The target was an NlpC/P60 domain-containing protein from Mycobacterium, possibly a single domain of it: MTGSIVEQARADAAVTPATPMAQREAIRRRVARLRAQQAHVLSARLRARRHRAALRALWYRMSRYGNRATGARAGIAVRAALSRLGCPYVWGATGPGQFDCSGLVQWAYAQAGIQLERTTYQQIRDGIAVPRSQVRPGDLVFPHPGHVQLAIGNNLVVEAPYSGASVRVSRLGSDVQIRRPL

The starting design was a 64-residue minibinder: MKFKNEKDEWDFLIMVYLLVYAEMTMDDEEEFDEYREDSFKSGAKDLGITVDDVRKLYEEFEKE

Structure prediction before any mutation:
Amino acid sequence: MTGSIVEQARADAAVTPATPMAQREAIRRRVARLRAQQAHVLSARLRARRHRAALRALWYRMSRYGNRATGARAGIAVRAALSRLGCPYVWGATGPGQFDCSGLVQWAYAQAGIQLERTTYQQIRDGIAVPRSQVRPGDLVFPHPGHVQLAIGNNLVVEAPYSGASVRVSRLGSDVQIRRPL
Amino acid sequence: MKFKNEKDEWDFLIMVYLLVYAEMTMDDEEEFDEYREDSFKSGAKDLGITVDDVRKLYEEFEKE
């Protein structure tokens, strides 16, 4: 008798708006939920501001990277590619908001004033060949002839990988060809 | 904060950038906390310092 009656009473109270006191409690719960949602939005805005500030700080420090023209150009390209994280892959796209694999690296280097070839098959033949052990930020990485990625340091690359994916960070592969576009 | 060379500073800045991006885009705080600790471990290995030292460098960067 007790368990079933208590369950029914709780179910009835949850469904039926009853007294003015129950209405005030429902309003308080709605206000609390709205305040929690507002706090979540404000936290997201703070994280986005920190993201933009980190980008500016990274840009400033990257512009001093190596104190050489080619080193500074590679740093600009890396920053440009990182700024496109989350942009969708679209076959044939060359930016600024959609990319295929070779279009991403081409667009990134264009921000640094360096014009790369349009296709991966052209890009893999340009610049100087670099052993994997000597990879640097800004190097073009080819896990196979039809795909290109941009080295960013820390054994990491940025890529526009394939249809249905977005520009992302991946690990530098062990069996890759590398080109330094100087 | 000071680094032995430009490569170490670059690698640290890449780690910071990716942590900030992950914090902005990950919905699950436990998943982000695991990602952050994994990033500190990888950064410590790459920089040749302790995880605690990487954490201290990160905290110093956030105050700037």
């Amino acid at each position: 008798m007790t368990g079933s009656i208590v369950e029914q009473a709780r179910a009835d109270a949850a469904v039926t708006p009853a007294t003015p006191m129950a209405q005030r409690e429902a309003i308080r719960r709605r206000v609390a939920r709205l305040r929690a949602q507002q706090a979540h939005v404000l936290s997201a805005r703070l994280r986005a501001r920190r993201h933009r500030a980190a980008l500016r700080a990274l840009w400033y420090r990257m512009s001093r990277y190596g104190n050489r023209a080619t080193g500074a150009r590679a740093g600009i390209a890396v920053r440009a590619a990182l700024s496109r994280l989350g942009c969708p892959y679209v076959w044939g796209a060359t930016g600024p908001g959609q990319f295929d694999c070779s279009g991403l690296v081409q667009w990134a280097y264009a921000q640094a004033g360096i014009q790369l070839e349009r296709t991966t098959y052209q890009q893999i033949r340009d610049g100087i060949a670099v052993p994997r052990s000597q990879v640097r930020p800004g190097d073009l990485v080819f896990p196979h002839p039809g795909h290109v990625q941009l080295a960013i340091g820390n054994n990491l690359v940025v890529e526009a990988p394939y249809s249905g994916a977005s520009v992302r960070v991946s690990r530098l592969g062990s069996d890759v060809q590398i080109r330094r576009p100087l | 904060m000071k680094f032995k060379n430009e490569k170490d500073e670059w690698d640290f800045l890449i780690m910071v950038y990716l942590l900030v991006y992950a914090e902005m885009t990950m919905d699950d705080e436990e998943e982000f906390d695991e990602y952050r600790e994994d990033s500190f471990k990888s950064g410590a290995k790459d920089l040749g310092i302790t995880v605690d030292d990487v954490r201290k460098l990160y905290e110093e960067f956030e105050k700037e």

The binder's first helix lay along a largely hydrophobic site formed by target residues L55, L58, M62, V78, L82 and I152, bordered by the polar H51, R61 and N154. All structures and effects on binding described here came from a computational prediction, not from an experiment. Each round mutated the working design, meaning the best one so far.

## Round 1: D46N

D46N, in the binder's second helix, was predicted to boost binding and was kept. The aspartate had only grazed target N154, whereas asparagine hydrogen-bonded to it. An amide can both donate and accept hydrogen bonds, which probably suited this polar edge, although binder D11 lost a backbone hydrogen bond to the same residue.

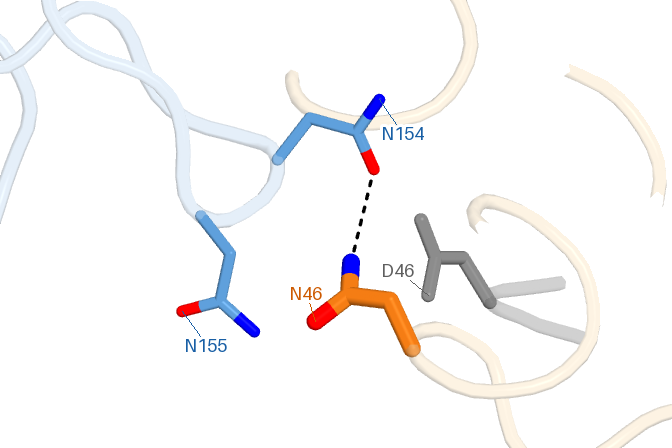
D46N beside target N154 and N155, with the old side chain gray, the new one orange and target residues blue. Here and below, any dashes link polar atoms that lie close in one sampled model; the text counts only contacts that most of the models share.

## Round 2: E6D and F61W

Together, E6D and F61W were superior by the score, and both were carried forward. In the first helix, the shorter acid preserved a salt bridge with target R68 while trading contact with Y65 for A69. In the third, tryptophan packed against target L58 as phenylalanine had, but not against R61. These contacts did not reveal which mutation helped.

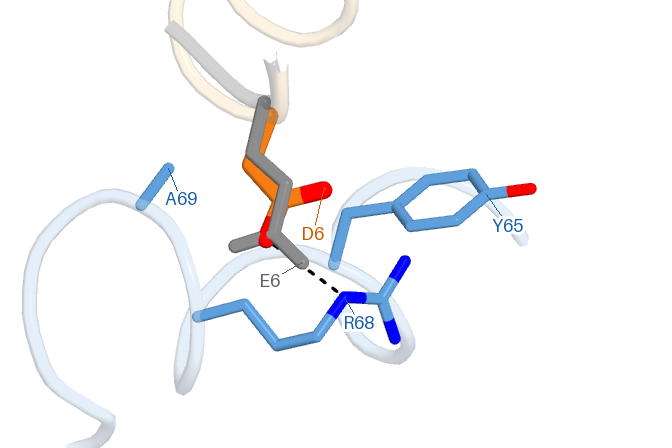
E6D with target Y65, R68 and A69.

## Round 3: K7I, L13I and V20M

The combination of K7I, L13I and V20M was predicted to diminish binding sharply and was dropped. Binder residue 13 shifted from target M62 to L58 and R61, and residue 20 from target H51 and L55 to R50 and A54. Position 7 had no lasting contact either way. The new side chains, though hydrophobic, may have had the wrong shapes for the site.

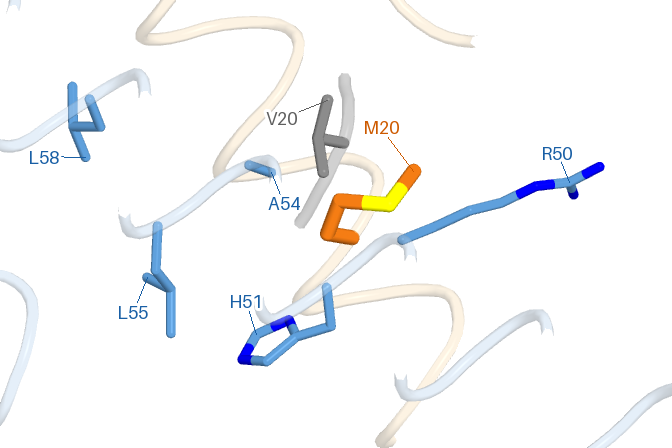
V20M among target R50, H51, A54, L55 and L58.

## Round 4: D6Q and Y21L

With D6Q and Y21L, the binder was far inferior by the score and could not be placed reliably on the target. Neutral glutamine could not reproduce the salt bridge to target R68, and leucine lacked the reach of the tyrosine that had rested on target L85. Either might have mattered, and neither was kept.

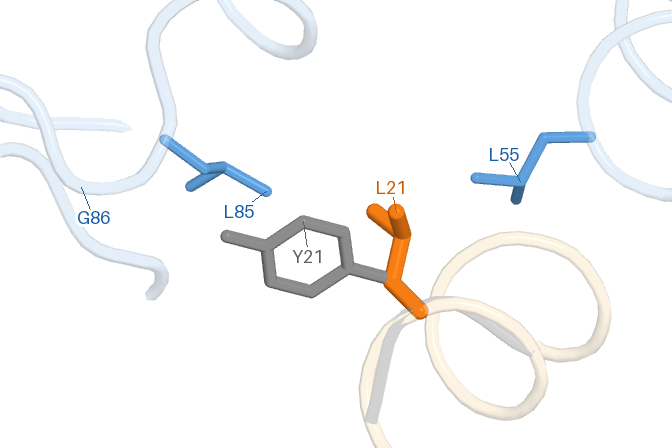
Y21L, overlaid on the working design's pose, near target L55, L85 and G86.

## Round 5: E9F, L18F and S42Y

Introducing E9F, L18F and S42Y greatly diminished predicted binding and left no trustworthy pose. In the working design, which was retained, binder E9 and S42 hydrogen-bonded to target Y65 and R171 respectively, and binder L18 touched target V169. Three aromatic rings plausibly crowded these spots while disrupting polar contacts.

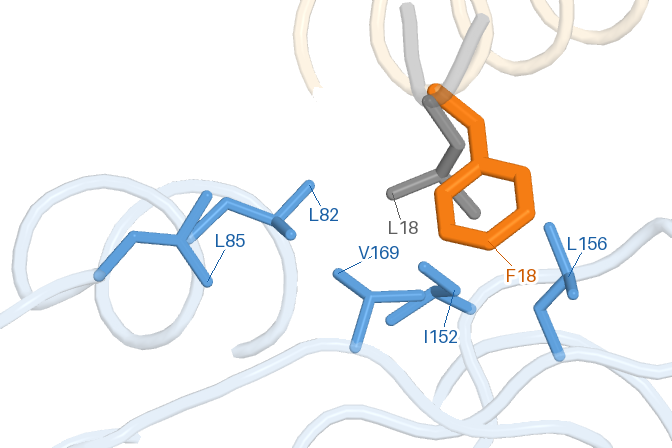
L18F with target L82, L85, I152, L156 and V169.

## Round 6: Y17A

Y17A alone was far inferior by the score and was rejected. From the middle of the first helix, tyrosine had nestled among target L55, L58, W59, M62 and L82, while alanine scarcely reached the first two. This single mutation argued strongly that the hydrophobic patch needed a large side chain to fill it.

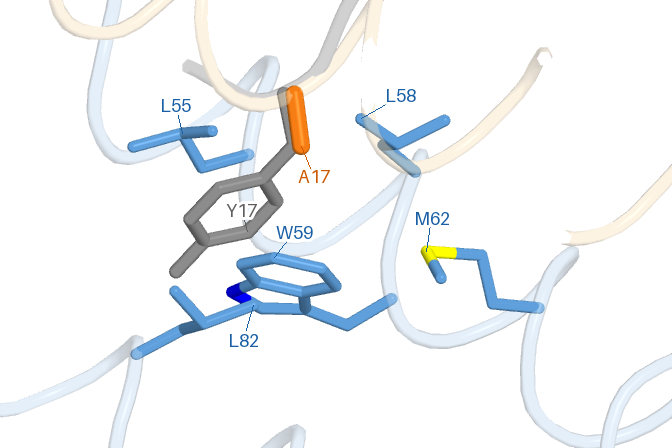
Y17A facing target L55, L58, W59, M62 and L82.

## Round 7: W10L, D11E and E23L

W10L, D11E and E23L were jointly predicted to diminish binding severely, so the working design stood. Binder W10 had packed against target M62, G66, V78 and P137 and hydrogen-bonded to the backbone of I152, a bond leucine's side chain cannot make. Binder D11 and E23 had bonded to target N154 and H51 respectively. With no dependable pose, the tryptophan's loss was only a likely cause.

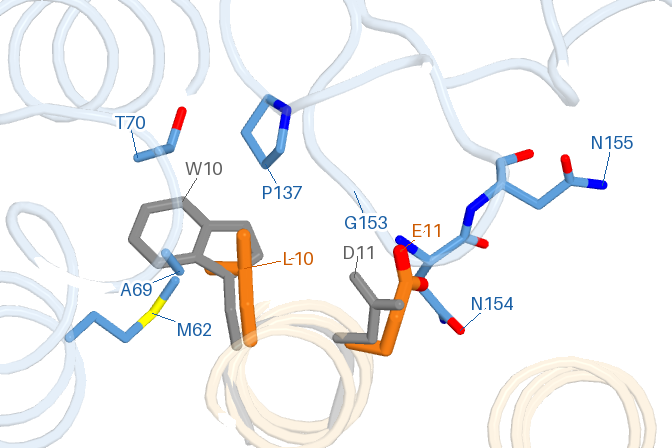
W10L and D11E, overlaid on the working design's pose, near target M62, P137 and N154.

## Round 8: D11Y, Y21M and E64Q

A variant carrying D11Y, Y21M and E64Q proved much inferior by the score and was discarded. The original residues had supplied, in order, a hydrogen bond to the backbone of target N154, packing against L85 and a salt bridge with R61. The new placement was too uncertain to show what replaced them.

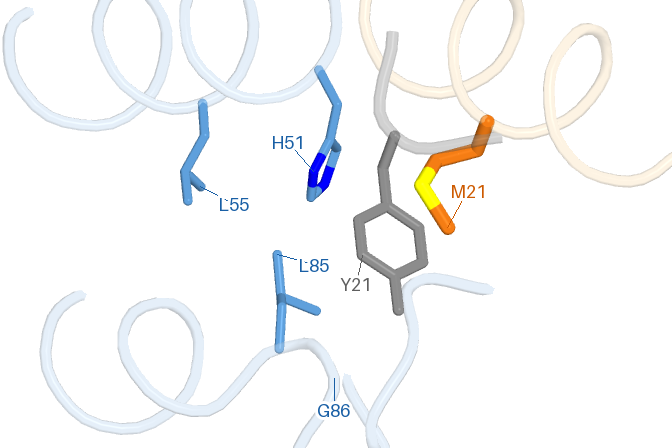
Y21M near target H51, L55, L85 and G86.

## Round 9: K7Q

K7Q left predicted binding essentially unchanged and was not adopted. Lysine had made no consistent contact, and glutamine merely brushed target A69 and P137. Exchanging one flexible polar side chain for another apparently mattered little at this fringe.

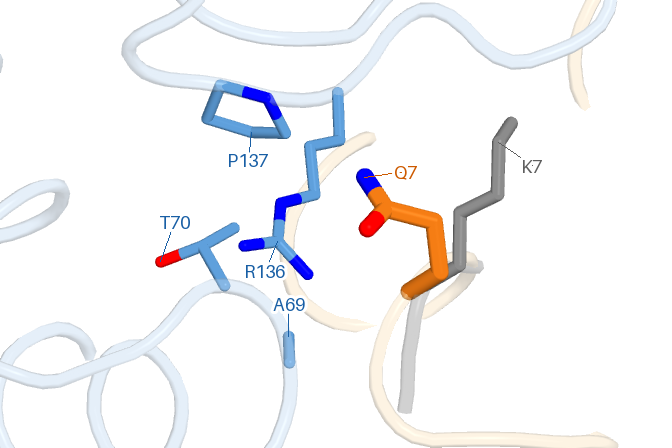
K7Q beside target A69, T70, R136 and P137.

## Round 10: D11Y and I14L

Pairing D11Y with I14L was predicted to diminish binding greatly, and neither was retained. Both positions kept their target partners and added G153, yet the hydrogen bond from binder D11 to the backbone of target N154 gave way to one from the binder's own backbone. Binder S42 also lost its bond to target R171. Extra packing may have come at the expense of polar geometry.

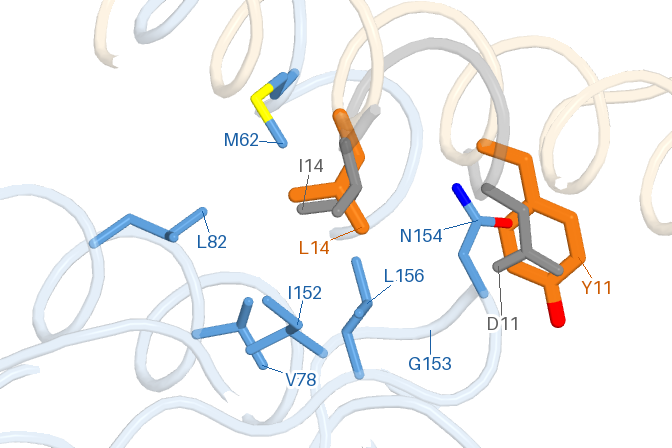
I14L and D11Y with target M62, I152, G153 and N154.

## Round 11: E9L, W10N and D11Q

E9L, W10N and D11Q made the design far inferior by the score and were set aside. No reliable pose emerged. Asparagine was probably too small and polar for the tryptophan's place between target M62, V78 and P137, but the flanking mutations also put hydrogen bonds to target Y65 and N154 at risk.

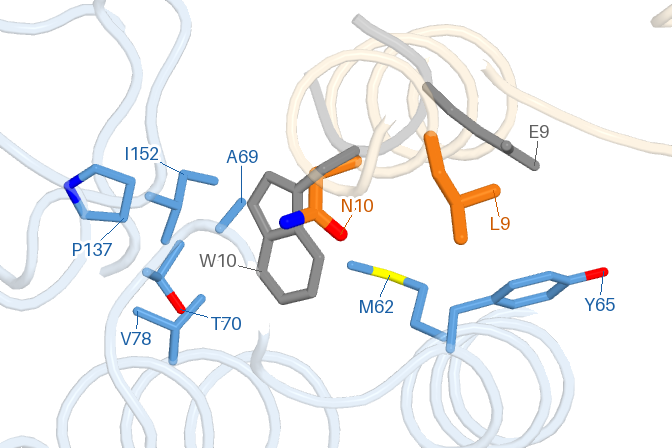
W10N and E9L among target M62, Y65, V78, P137 and I152.

## Round 12: F3L, G43L and E64Q

The set F3L, G43L and E64Q was predicted to boost binding, and all three entered the working design. At the binder's C terminus, a salt bridge with target R61 became a hydrogen bond. Position 3 still had no stable contact, and position 43 still only skimmed target N154.

Elsewhere, binder D6 and W10 gained packing against target Y65. Leucine favors helices more than glycine does and might have steadied the second helix, but no single mutation could be credited.

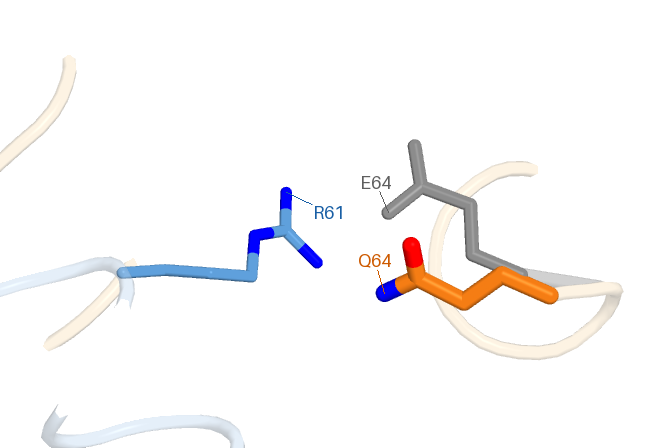
E64Q beside target R61.

## Round 13: K7W, E23L and W61M

K7W, E23L and W61M gave a design much inferior by the score, which went no further. The new tryptophan spread over target A69, T70, R136 and P137. However, binder residue 23 lost its hydrogen bond to target H51, and residue 61 retained only a light touch on target L58. A new patch of contact did not guarantee a better prediction.

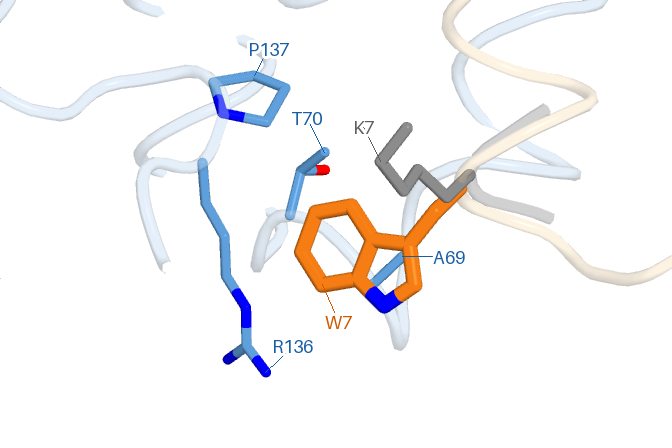
K7W with target A69, T70, R136 and P137.

## Round 14: W10A, Y21W and N46S

Combining W10A, Y21W and N46S diminished predicted binding steeply, and the variant, which lacked a credible pose, was abandoned. Alanine removed the ring that had contacted target M62, Y65 and V78. Serine shortened a side chain bonded to target N154 and N155, and tryptophan enlarged the one facing target L85. Their effects could not be separated.

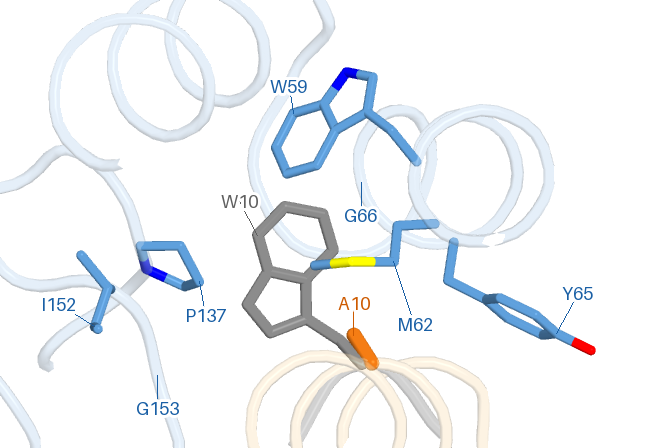
W10A, overlaid on the working design's pose, near target M62, Y65, P137 and I152.

## Round 15: E23S

E23S was about level by the score, so glutamate stayed. Serine still hydrogen-bonded to target H51, although packing against that histidine was lost at binder positions 20 and 23. Neither length nor negative charge seemed essential here.

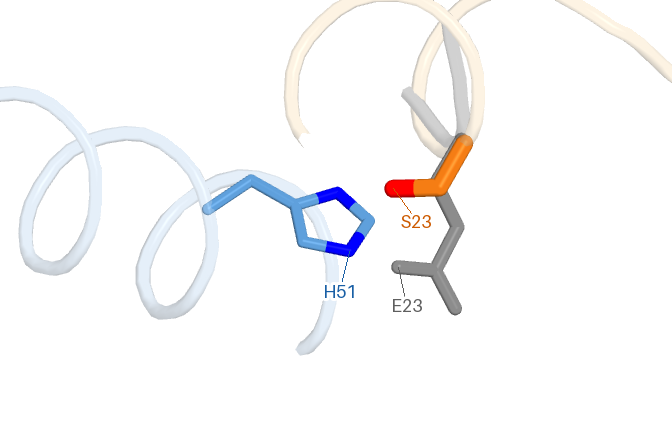
E23S next to target H51.

## Round 16: E23S and W61D

Trying E23S alongside W61D made little difference to predicted binding, and the pair was not kept. This time serine hardly reached target H51, suggesting that even its hydrogen bond was dispensable. Aspartate exchanged the tryptophan's packing against target L58 for a salt bridge with target R61, which lost its bond to binder Q64. Gains and losses may have cancelled.

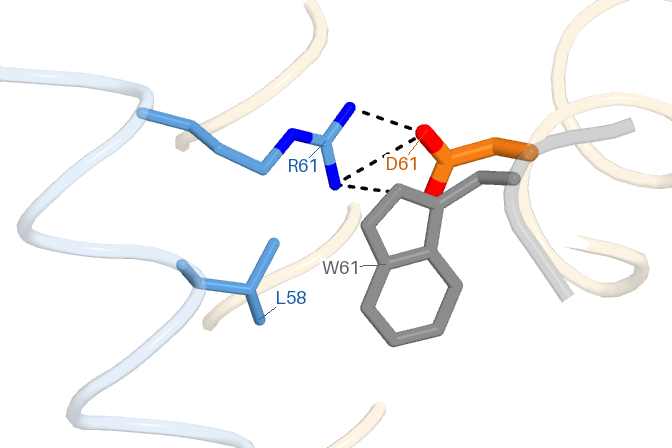
W61D with target L58 and R61.

## Round 17: Y21R and D27E

Y21R with D27E was comparable by the score and did not replace the working design. Arginine preserved packing against target L85, added L55, and hydrogen-bonded to the backbone of L82 instead of L85. Its long stem and polar tip plausibly stood in for tyrosine. Binder position 27, in a loop, had no steady contact before or after.

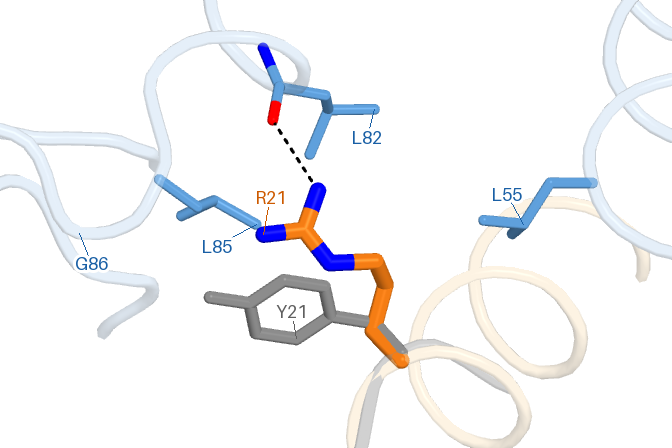
Y21R among target L55, L82, L85 and G86.

## The resulting design

The best design overall carried F3L, E6D, G43L, D46N, F61W and E64Q. It had a confidently predicted interface and was far superior to the start by the score.

Its sequence was: MKLKNDKDEWDFLIMVYLLVYAEMTMDDEEEFDEYREDSFKSLAKNLGITVDDVRKLYEEWEKQ

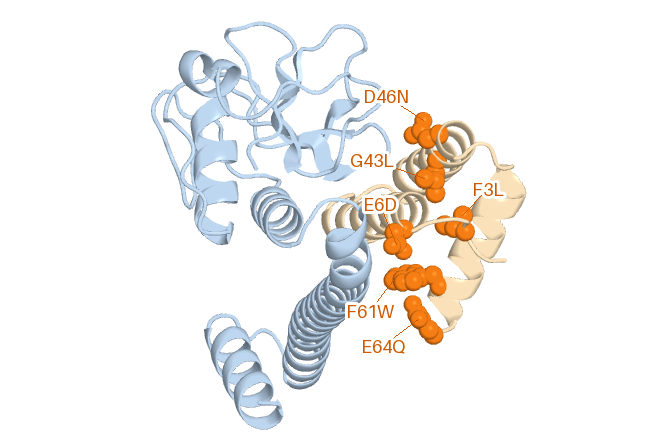
The whole final complex, with the target pale blue, the binder pale orange and side chains that differ from the start as orange spheres.

## What the predictions favored

The predictions favored a first helix with large aromatics at binder positions 10 and 17. The evidence was direct for Y17, while W10 was extensively packed but only ever replaced alongside other residues. Binder L13, I14, L18 and V20 completed the hydrophobic face, and position 21 appeared to suit a long side chain able to both pack and donate a hydrogen bond.

Around that core, the favored design paired binder D6 with target R68, binder D11 and N46 with target N154, and binder S42 with target R171. Of these, only the amide at position 46 was shown to help on its own. Positions 7, 23 and 61 accepted the polar replacements tried.

The predictions argued against shrinking the central aromatics and, less directly, against reshaping their hydrophobic neighbors, replacing binder D11 or adding bulky rings at the polar rim merely to gain contact.